Researcher: The target is the GAT domain of Arabidopsis thaliana TOM1-like protein 2.

Target sequence: LSIKDKKEQIEITRNSLELLSSMLNTEGKPNHTEDDLTVSLMEKCKQSQPLIQMIIESTTDDEGVLFEALHLNDELQQVLSSYKKPDE

Starting minibinder: SSGLSKKEIEEELMRAVARSMAAALEAVDDDDGASGASKRGKKRLYRILADLLMEFAKRTFAGIPDDDIDEAERAFRKFRDAALLLFFPN

Backbone model:
Amino acid sequence: LSIKDKKEQIEITRNSLELLSSMLNTEGKPNHTEDDLTVSLMEKCKQSQPLIQMIIESTTDDEGVLFEALHLNDELQQVLSSYKKPDE
Amino acid sequence: SSGLSKKEIEEELMRAVARSMAAALEAVDDDDGASGASKRGKKRLYRILADLLMEFAKRTFAGIPDDDIDEAERAFRKFRDAALLLFFPN
């Protein structure tokens, strides 16, 4: 991936994770945590983790991109590990 | 940044989500390895996801002051990128 492609993937993933996090943290609307949108976005964010990890491993000469990818990886783990399936 | 109003930004988002969904539906139809029932199921899910995303976007934009264009643009990018992630694989 080019640096441009890496930045684009990081931004798409970050923005999507921010939307997911807001949906998971909304009080007064608990049915959002179980709807098809929340579930699907959570699954897509999970599927993005290997891509972000590959960006970390392949980025050797752009400290800004590397820092953003590392930070995003940590945020992905925190958000995804903090929430459990409702039937558990 | 574009001179658009909050309403115009919201309308552009709805068109962007619809375009992303339409492209994804075409990609499902082009998948020669999938059964017809599998294609119908995936297309139904994509339509549901687009509708839900657009409804959530409408509620979000209703909560943004009409003169807060920066917040409207941030919301646009969040919803646009979520549609990109939902409808296209990594």
């Amino acid at each position: 991936l080019s640096i441009k492609d890496k930045k684009e993937q990081i931004e798409i993933t970050r923005n999507s994770l921010e939307l997911l996090s807001s949906m998971l943290n909304t009080e007064g609307k608990p049915n959002h945590t179980e709807d098809d949108l929340t579930v699907s976005l959570m699954e897509k964010c999970k599927q993005s983790q290997p891509l972000i990890q590959m960006i970390i491993e392949s980025t050797t000469d752009d400290e800004g991109v590397l820092f953003e990818a590392l930070h995003l990886n940590d945020e992905l783990q925190q958000v995804l590990s903090s929430y459990k399936k409702p039937d558990e | 940044s574009s001179g658009l109003s909050k309403k115009e930004i919201e309308e552009e988002l709805m068109r962007a989500v619809a375009r992303s969904m339409a492209a994804a539906l075409e990609a499902v139809d082009d998948d020669d390895g999938a059964s017809g029932a599998s294609k119908r199921g995936k297309k139904r899910l994509y339509r549901i996801l687009a509708d839900l995303l657009m409804e959530f976007a409408k509620r979000t934009f209703a909560g943004i002051p009409d003169d807060d264009i920066d917040e409207a643009e941030r919301a646009f990018r969040k919803f646009r990128d979520a549609a990109l992630l939902l409808f296209f694989p990594n």

All structures and binding outcomes here are computed predictions, not measurements.

Which direction does binding move with the binder changes L45Y/K78T/D81N?

Modeller: Sharply downward, in the prediction. On binder helix 3, K78 packs against target E18 and forms a salt bridge with it, whereas T78 only grazes that area and binder R74 takes over the bridge. N81 loses D81's hydrogen bond to target N15. On helix 2, Y45 gains one to target S40. No single change can be blamed.

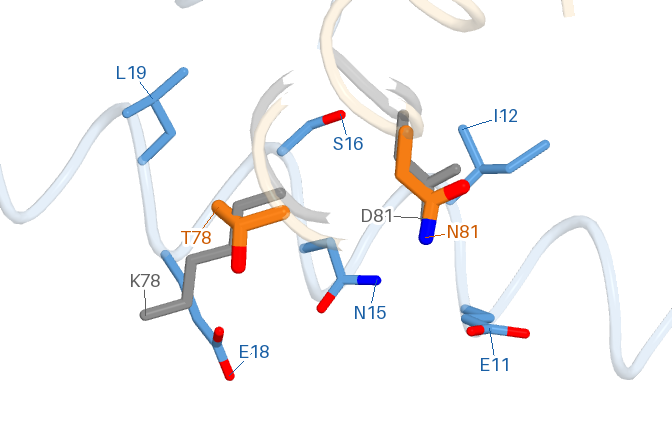
D81N and K78T near target N15, S16 and E18, with old side chains gray, new ones orange and target residues blue. In every panel, a dashed line is a polar contact in that particular model; the text counts only contacts that most of the models share.

Researcher: Does F56V/D81A strengthen or weaken the complex?

Modeller: It is predicted to weaken it greatly, leaving no reliable pose. F56, on helix 2, rests against target L19 and M23, while D81 hydrogen-bonds to target N15. Smaller side chains plausibly undermine both patches.

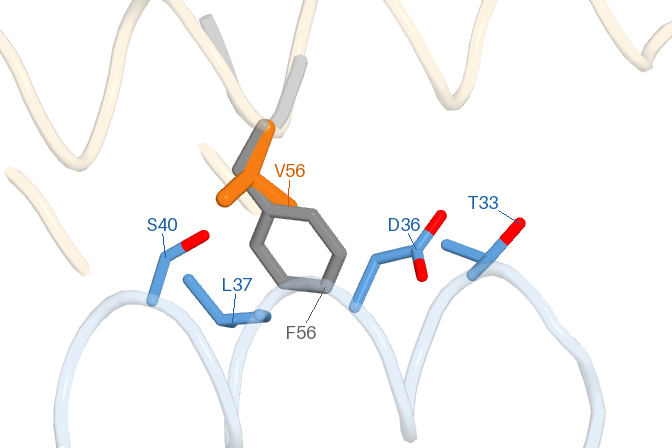
F56V, with the old binder laid onto the new pose, near target T33, D36, L37 and S40.

Researcher: What's the binding outcome of V28D?

Modeller: A large predicted reduction, with the binder's placement uncertain. V28, on helix 1, has no stable target contact, so the charge may instead disturb the binder's own fold.

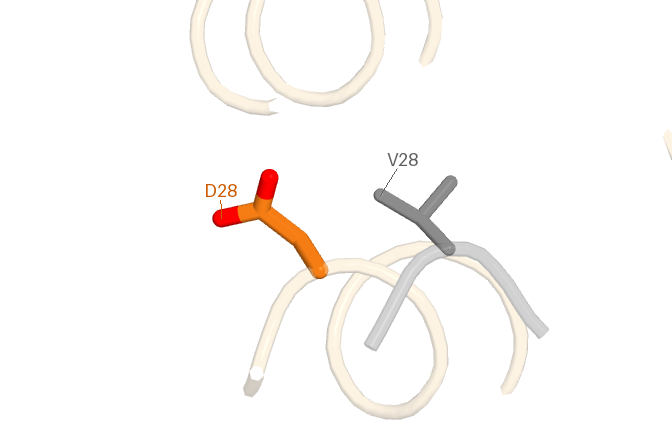
V28D, with the old binder laid onto the new pose and no target residue nearby.

Researcher: What happens to binding in the D32E/K78I/L84R design?

Modeller: It is predicted to go up, making this the running best. I78 lies against target N15, E18 and L19, while binder R74 replaces the lost salt bridge to E18. On helix 3, R84 keeps leucine's contact with target I12 and adds a salt bridge to target E8. Loop position 32 stays off the interface. Broader packing and extra charge pairing could both help, but neither is isolated.

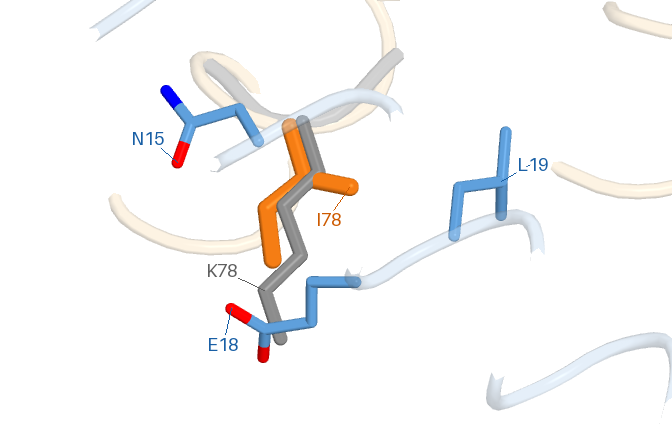
K78I beside target N15, E18 and L19.

Researcher: Does L45H improve affinity?

Modeller: Yes, predicted affinity improves slightly. L45 has no lasting target contact in the running best, whereas histidine hydrogen-bonds to target D36, which may explain the gain. H45 is carried forward.

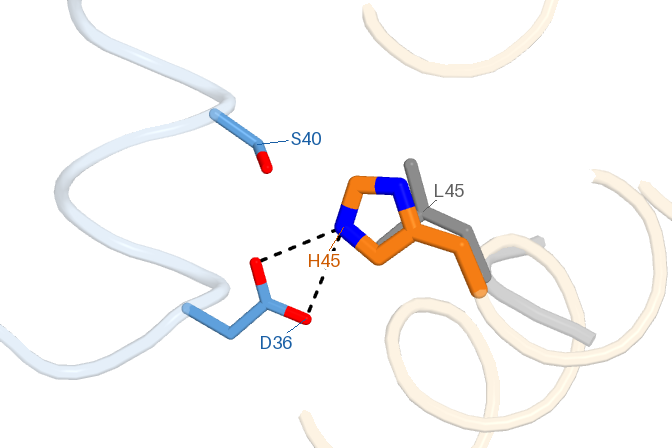
L45H beside target D36 and S40.

Researcher: Does H45Y/L53M/D81Y weaken binding or not?

Modeller: It does, severely, and the prediction settles on no pose. The design replaces residues that hydrogen-bond to target D36 and N15, along with L53, which meets target L37 from helix 2. Tyrosine may be too bulky at 81, though the causes cannot be separated.

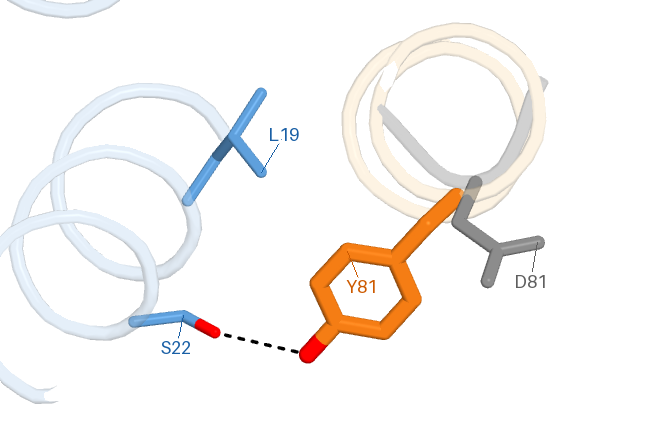
D81Y, with the old binder laid onto the new pose, near target L19 and S22.

Researcher: Which way does binding move with K58R?

Modeller: Predicted binding stays about flat, so K58 remains. Both side chains are positive, and neither engages the target consistently from this helix 2 position.

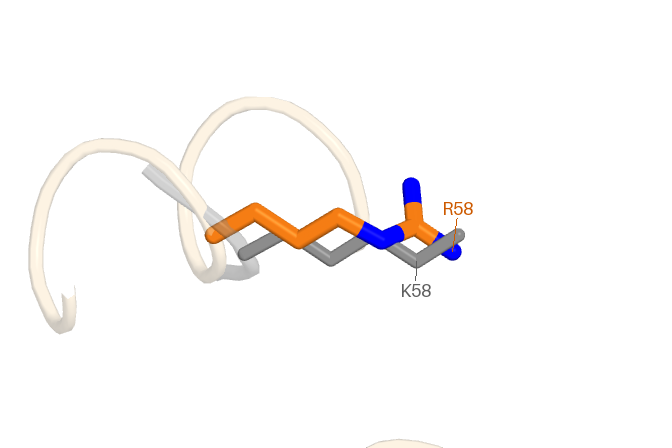
K58R, with no target residue close enough to draw.

Researcher: Does F56V/D81N/L86D strengthen or weaken the complex?

Modeller: It greatly weakens the modelled complex, and no dependable pose emerges. Besides altering the contacts at 56 and 81, it puts a charge on helix 3 where L86 nestles against target S40 and L41, probably a poor setting for aspartate.

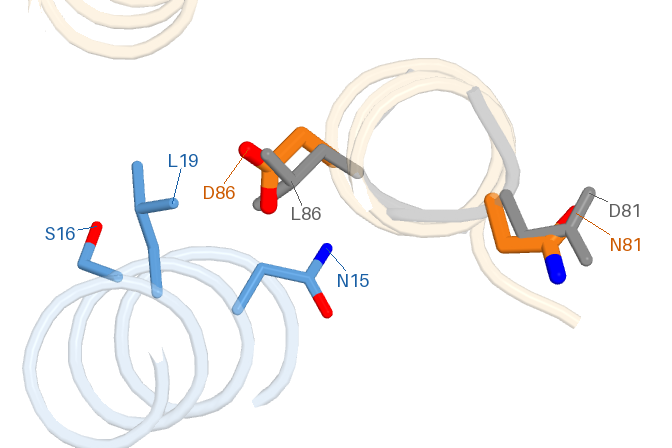
L86D and D81N, with the old binder laid onto the new pose, near target N15, S16 and L19.

Researcher: What's the outcome of L86R?

Modeller: A large reduction in predicted binding, again without a trustworthy pose. This isolates position 86 and suggests that the surface at target S40 and L41 suits leucine much better than a long, charged side chain.

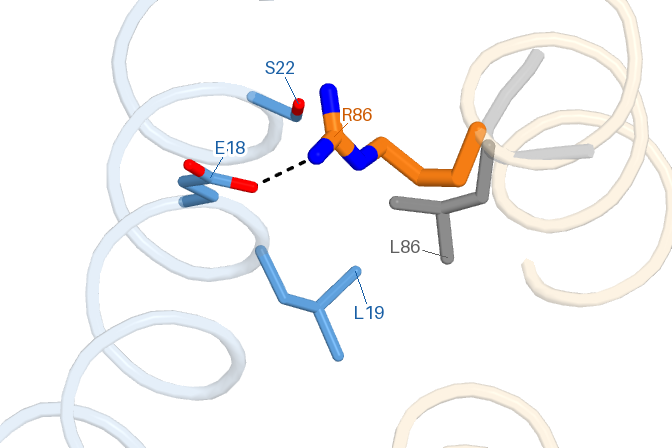
L86R, with the old binder laid onto the new pose, near target E18, L19 and S22.

Researcher: What happens to binding with R77T/A82T?

Modeller: It is expected to fall steeply, and the pose changes. On helix 3, position 77 loses its faint contact with target N15. A82 brushes target S16, L19 and L41, whereas T82 packs against and hydrogen-bonds to target N15. Threonine may not fit where alanine sits.

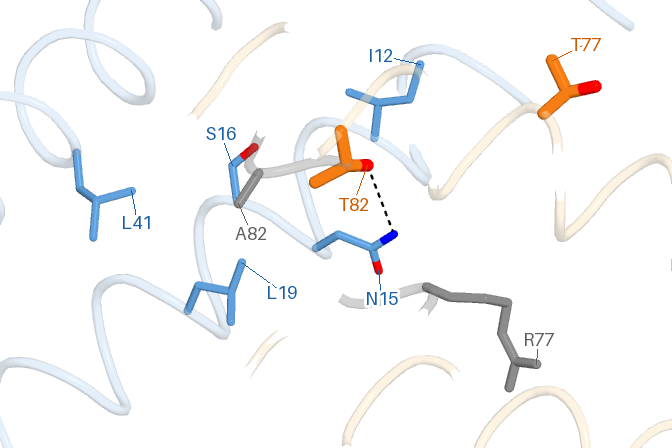
A82T and R77T near target N15, S16, L19 and L41.

Researcher: Does D81Q/N90Y improve affinity?

Modeller: No, computed affinity drops a long way. Q81 still touches target I12 and N15, but loses the hydrogen bond to N15 and the backbone hydrogen bond to target S16. At the binder's tail, N90 leans on target L51, while Y90 only skims target K44.

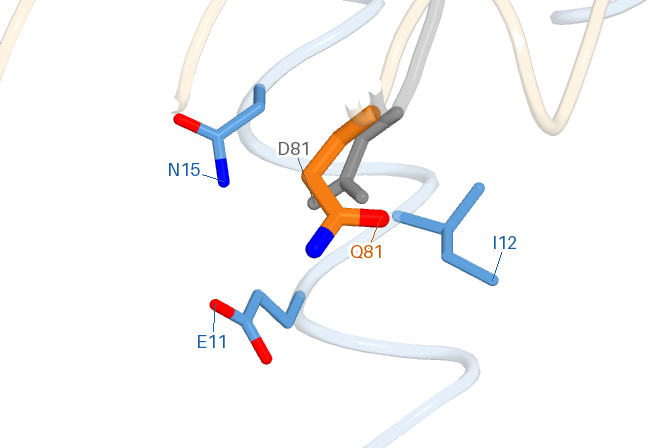
D81Q beside target E11, I12 and N15.

Researcher: Does D81N/N90S weaken binding or not?

Modeller: It does, according to the prediction. N81 removes a negative charge close to target E11, which might seem helpful, but both hydrogen bonds at that position disappear. S90 also lets go of target L51, so either change could contribute.

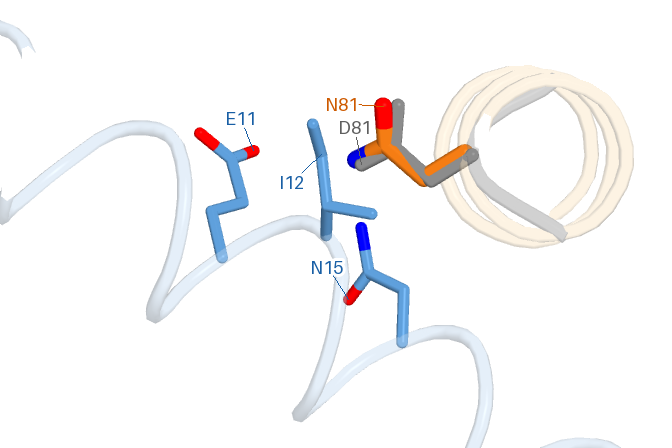
D81N beside target E11, I12 and N15.

Researcher: Which direction does binding move with V28A/G41E/I48G?

Modeller: Essentially nowhere in the prediction, so the running best stands. Positions 28 and 41 make no regular target contact, and I48, on helix 2, gives up only a glancing one with target D36. Alanine seems tolerated at 28 where aspartate is not, perhaps because it is nonpolar.

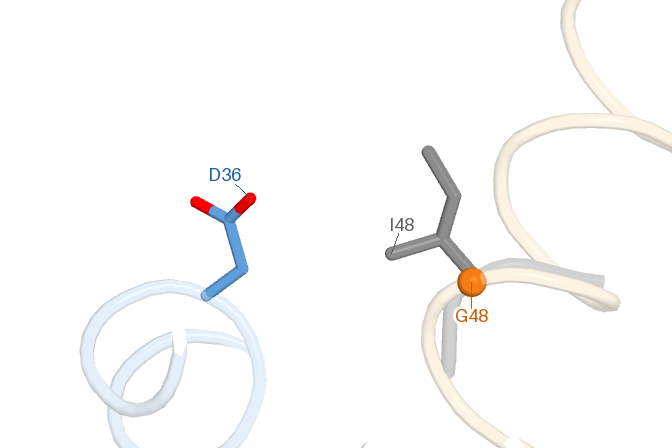
I48G beside target D36.

Researcher: Does D81Q alone strengthen or weaken the complex?

Modeller: It weakens the predicted complex greatly. Packing against target I12 and N15 survives, but the hydrogen bonds to target N15 and S16 do not. Aspartate's short reach and bonding geometry apparently outweigh any repulsion from target E11.

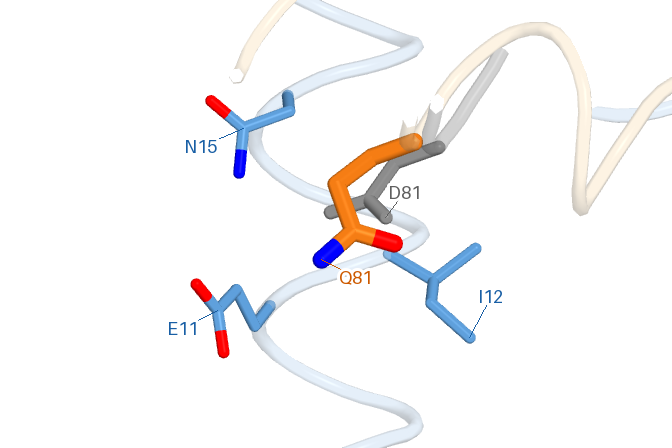
D81Q with target E11, I12 and N15.

Researcher: What's the binding outcome of F79T/L86T?

Modeller: A predicted reduction. On helix 3, F79 covers target L19, and L86 covers target S40 and L41. The threonines hardly reach these residues, so lost hydrophobic packing is a likely cause.

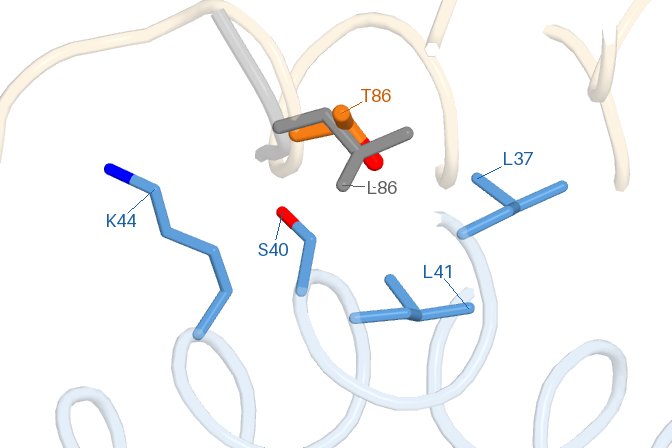
L86T near target L37, S40, L41 and K44.

Researcher: What happens to binding with I48G/F56R?

Modeller: It is predicted to rise, and this becomes the running best. R56 gives up phenylalanine's contact with target L19 but keeps target M23, adding a hydrogen bond to target T26 and a salt bridge to target E34. Arginine's hydrocarbon stem and charged tip seem suited to this mixed surface. G48 loses a light touch on target D36, and H45 loses its bond there. R56 is the likelier contributor, though it is never tried alone.

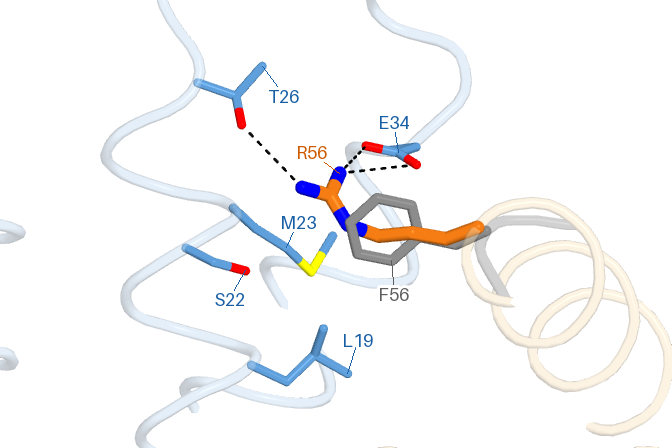
F56R among target L19, S22, M23, T26 and E34.

Researcher: Which design is best overall?

Modeller: The one carrying D32E/L45H/I48G/F56R/K78I/L84R. It is predicted to bind far better than the start, with a confidently modelled interface.

Final sequence: SSGLSKKEIEEELMRAVARSMAAALEAVDDDEGASGASKRGKKRHYRGLADLLMERAKRTFAGIPDDDIDEAERAFRIFRDAARLLFFPN

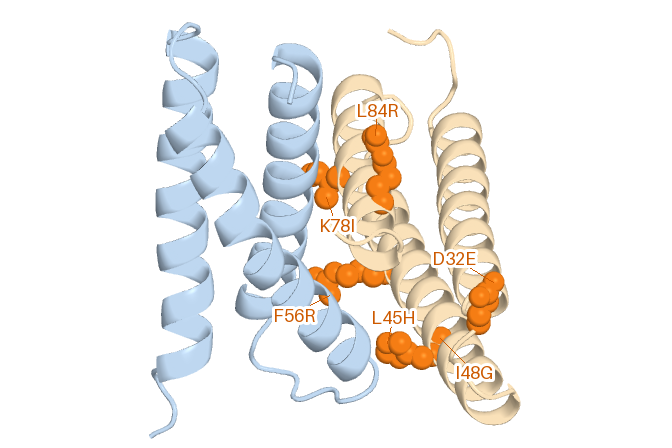
The final complex, with the target pale blue, the binder pale orange and side chains that differ from the start as orange spheres.

Researcher: What does this target want from a binder?

Modeller: The predictions favor a hydrophobic face built from binder helices 2 and 3. L49 meets target D36 and S40, L52 and L53 meet target L37, and I78 and F79 meet target L19. L85 lies against target I12, S16 and K44, and L86 against target S40 and L41.

Around that face, they favor arginines paired with the target's glutamates: binder R56 and R59 with E34, R74 with E18, and R84 with E8. Histidine at 45 brings a slight gain, though its hydrogen bond does not persist. Position 81 is best left as aspartate, bonded to target N15 and S16, since every design replacing it fares worse.

They disfavor charge at 86 and aspartate at 28. Less certainly, because the changes come in combination, they also disfavor valine at 56 and threonine at 79, 82 or 86.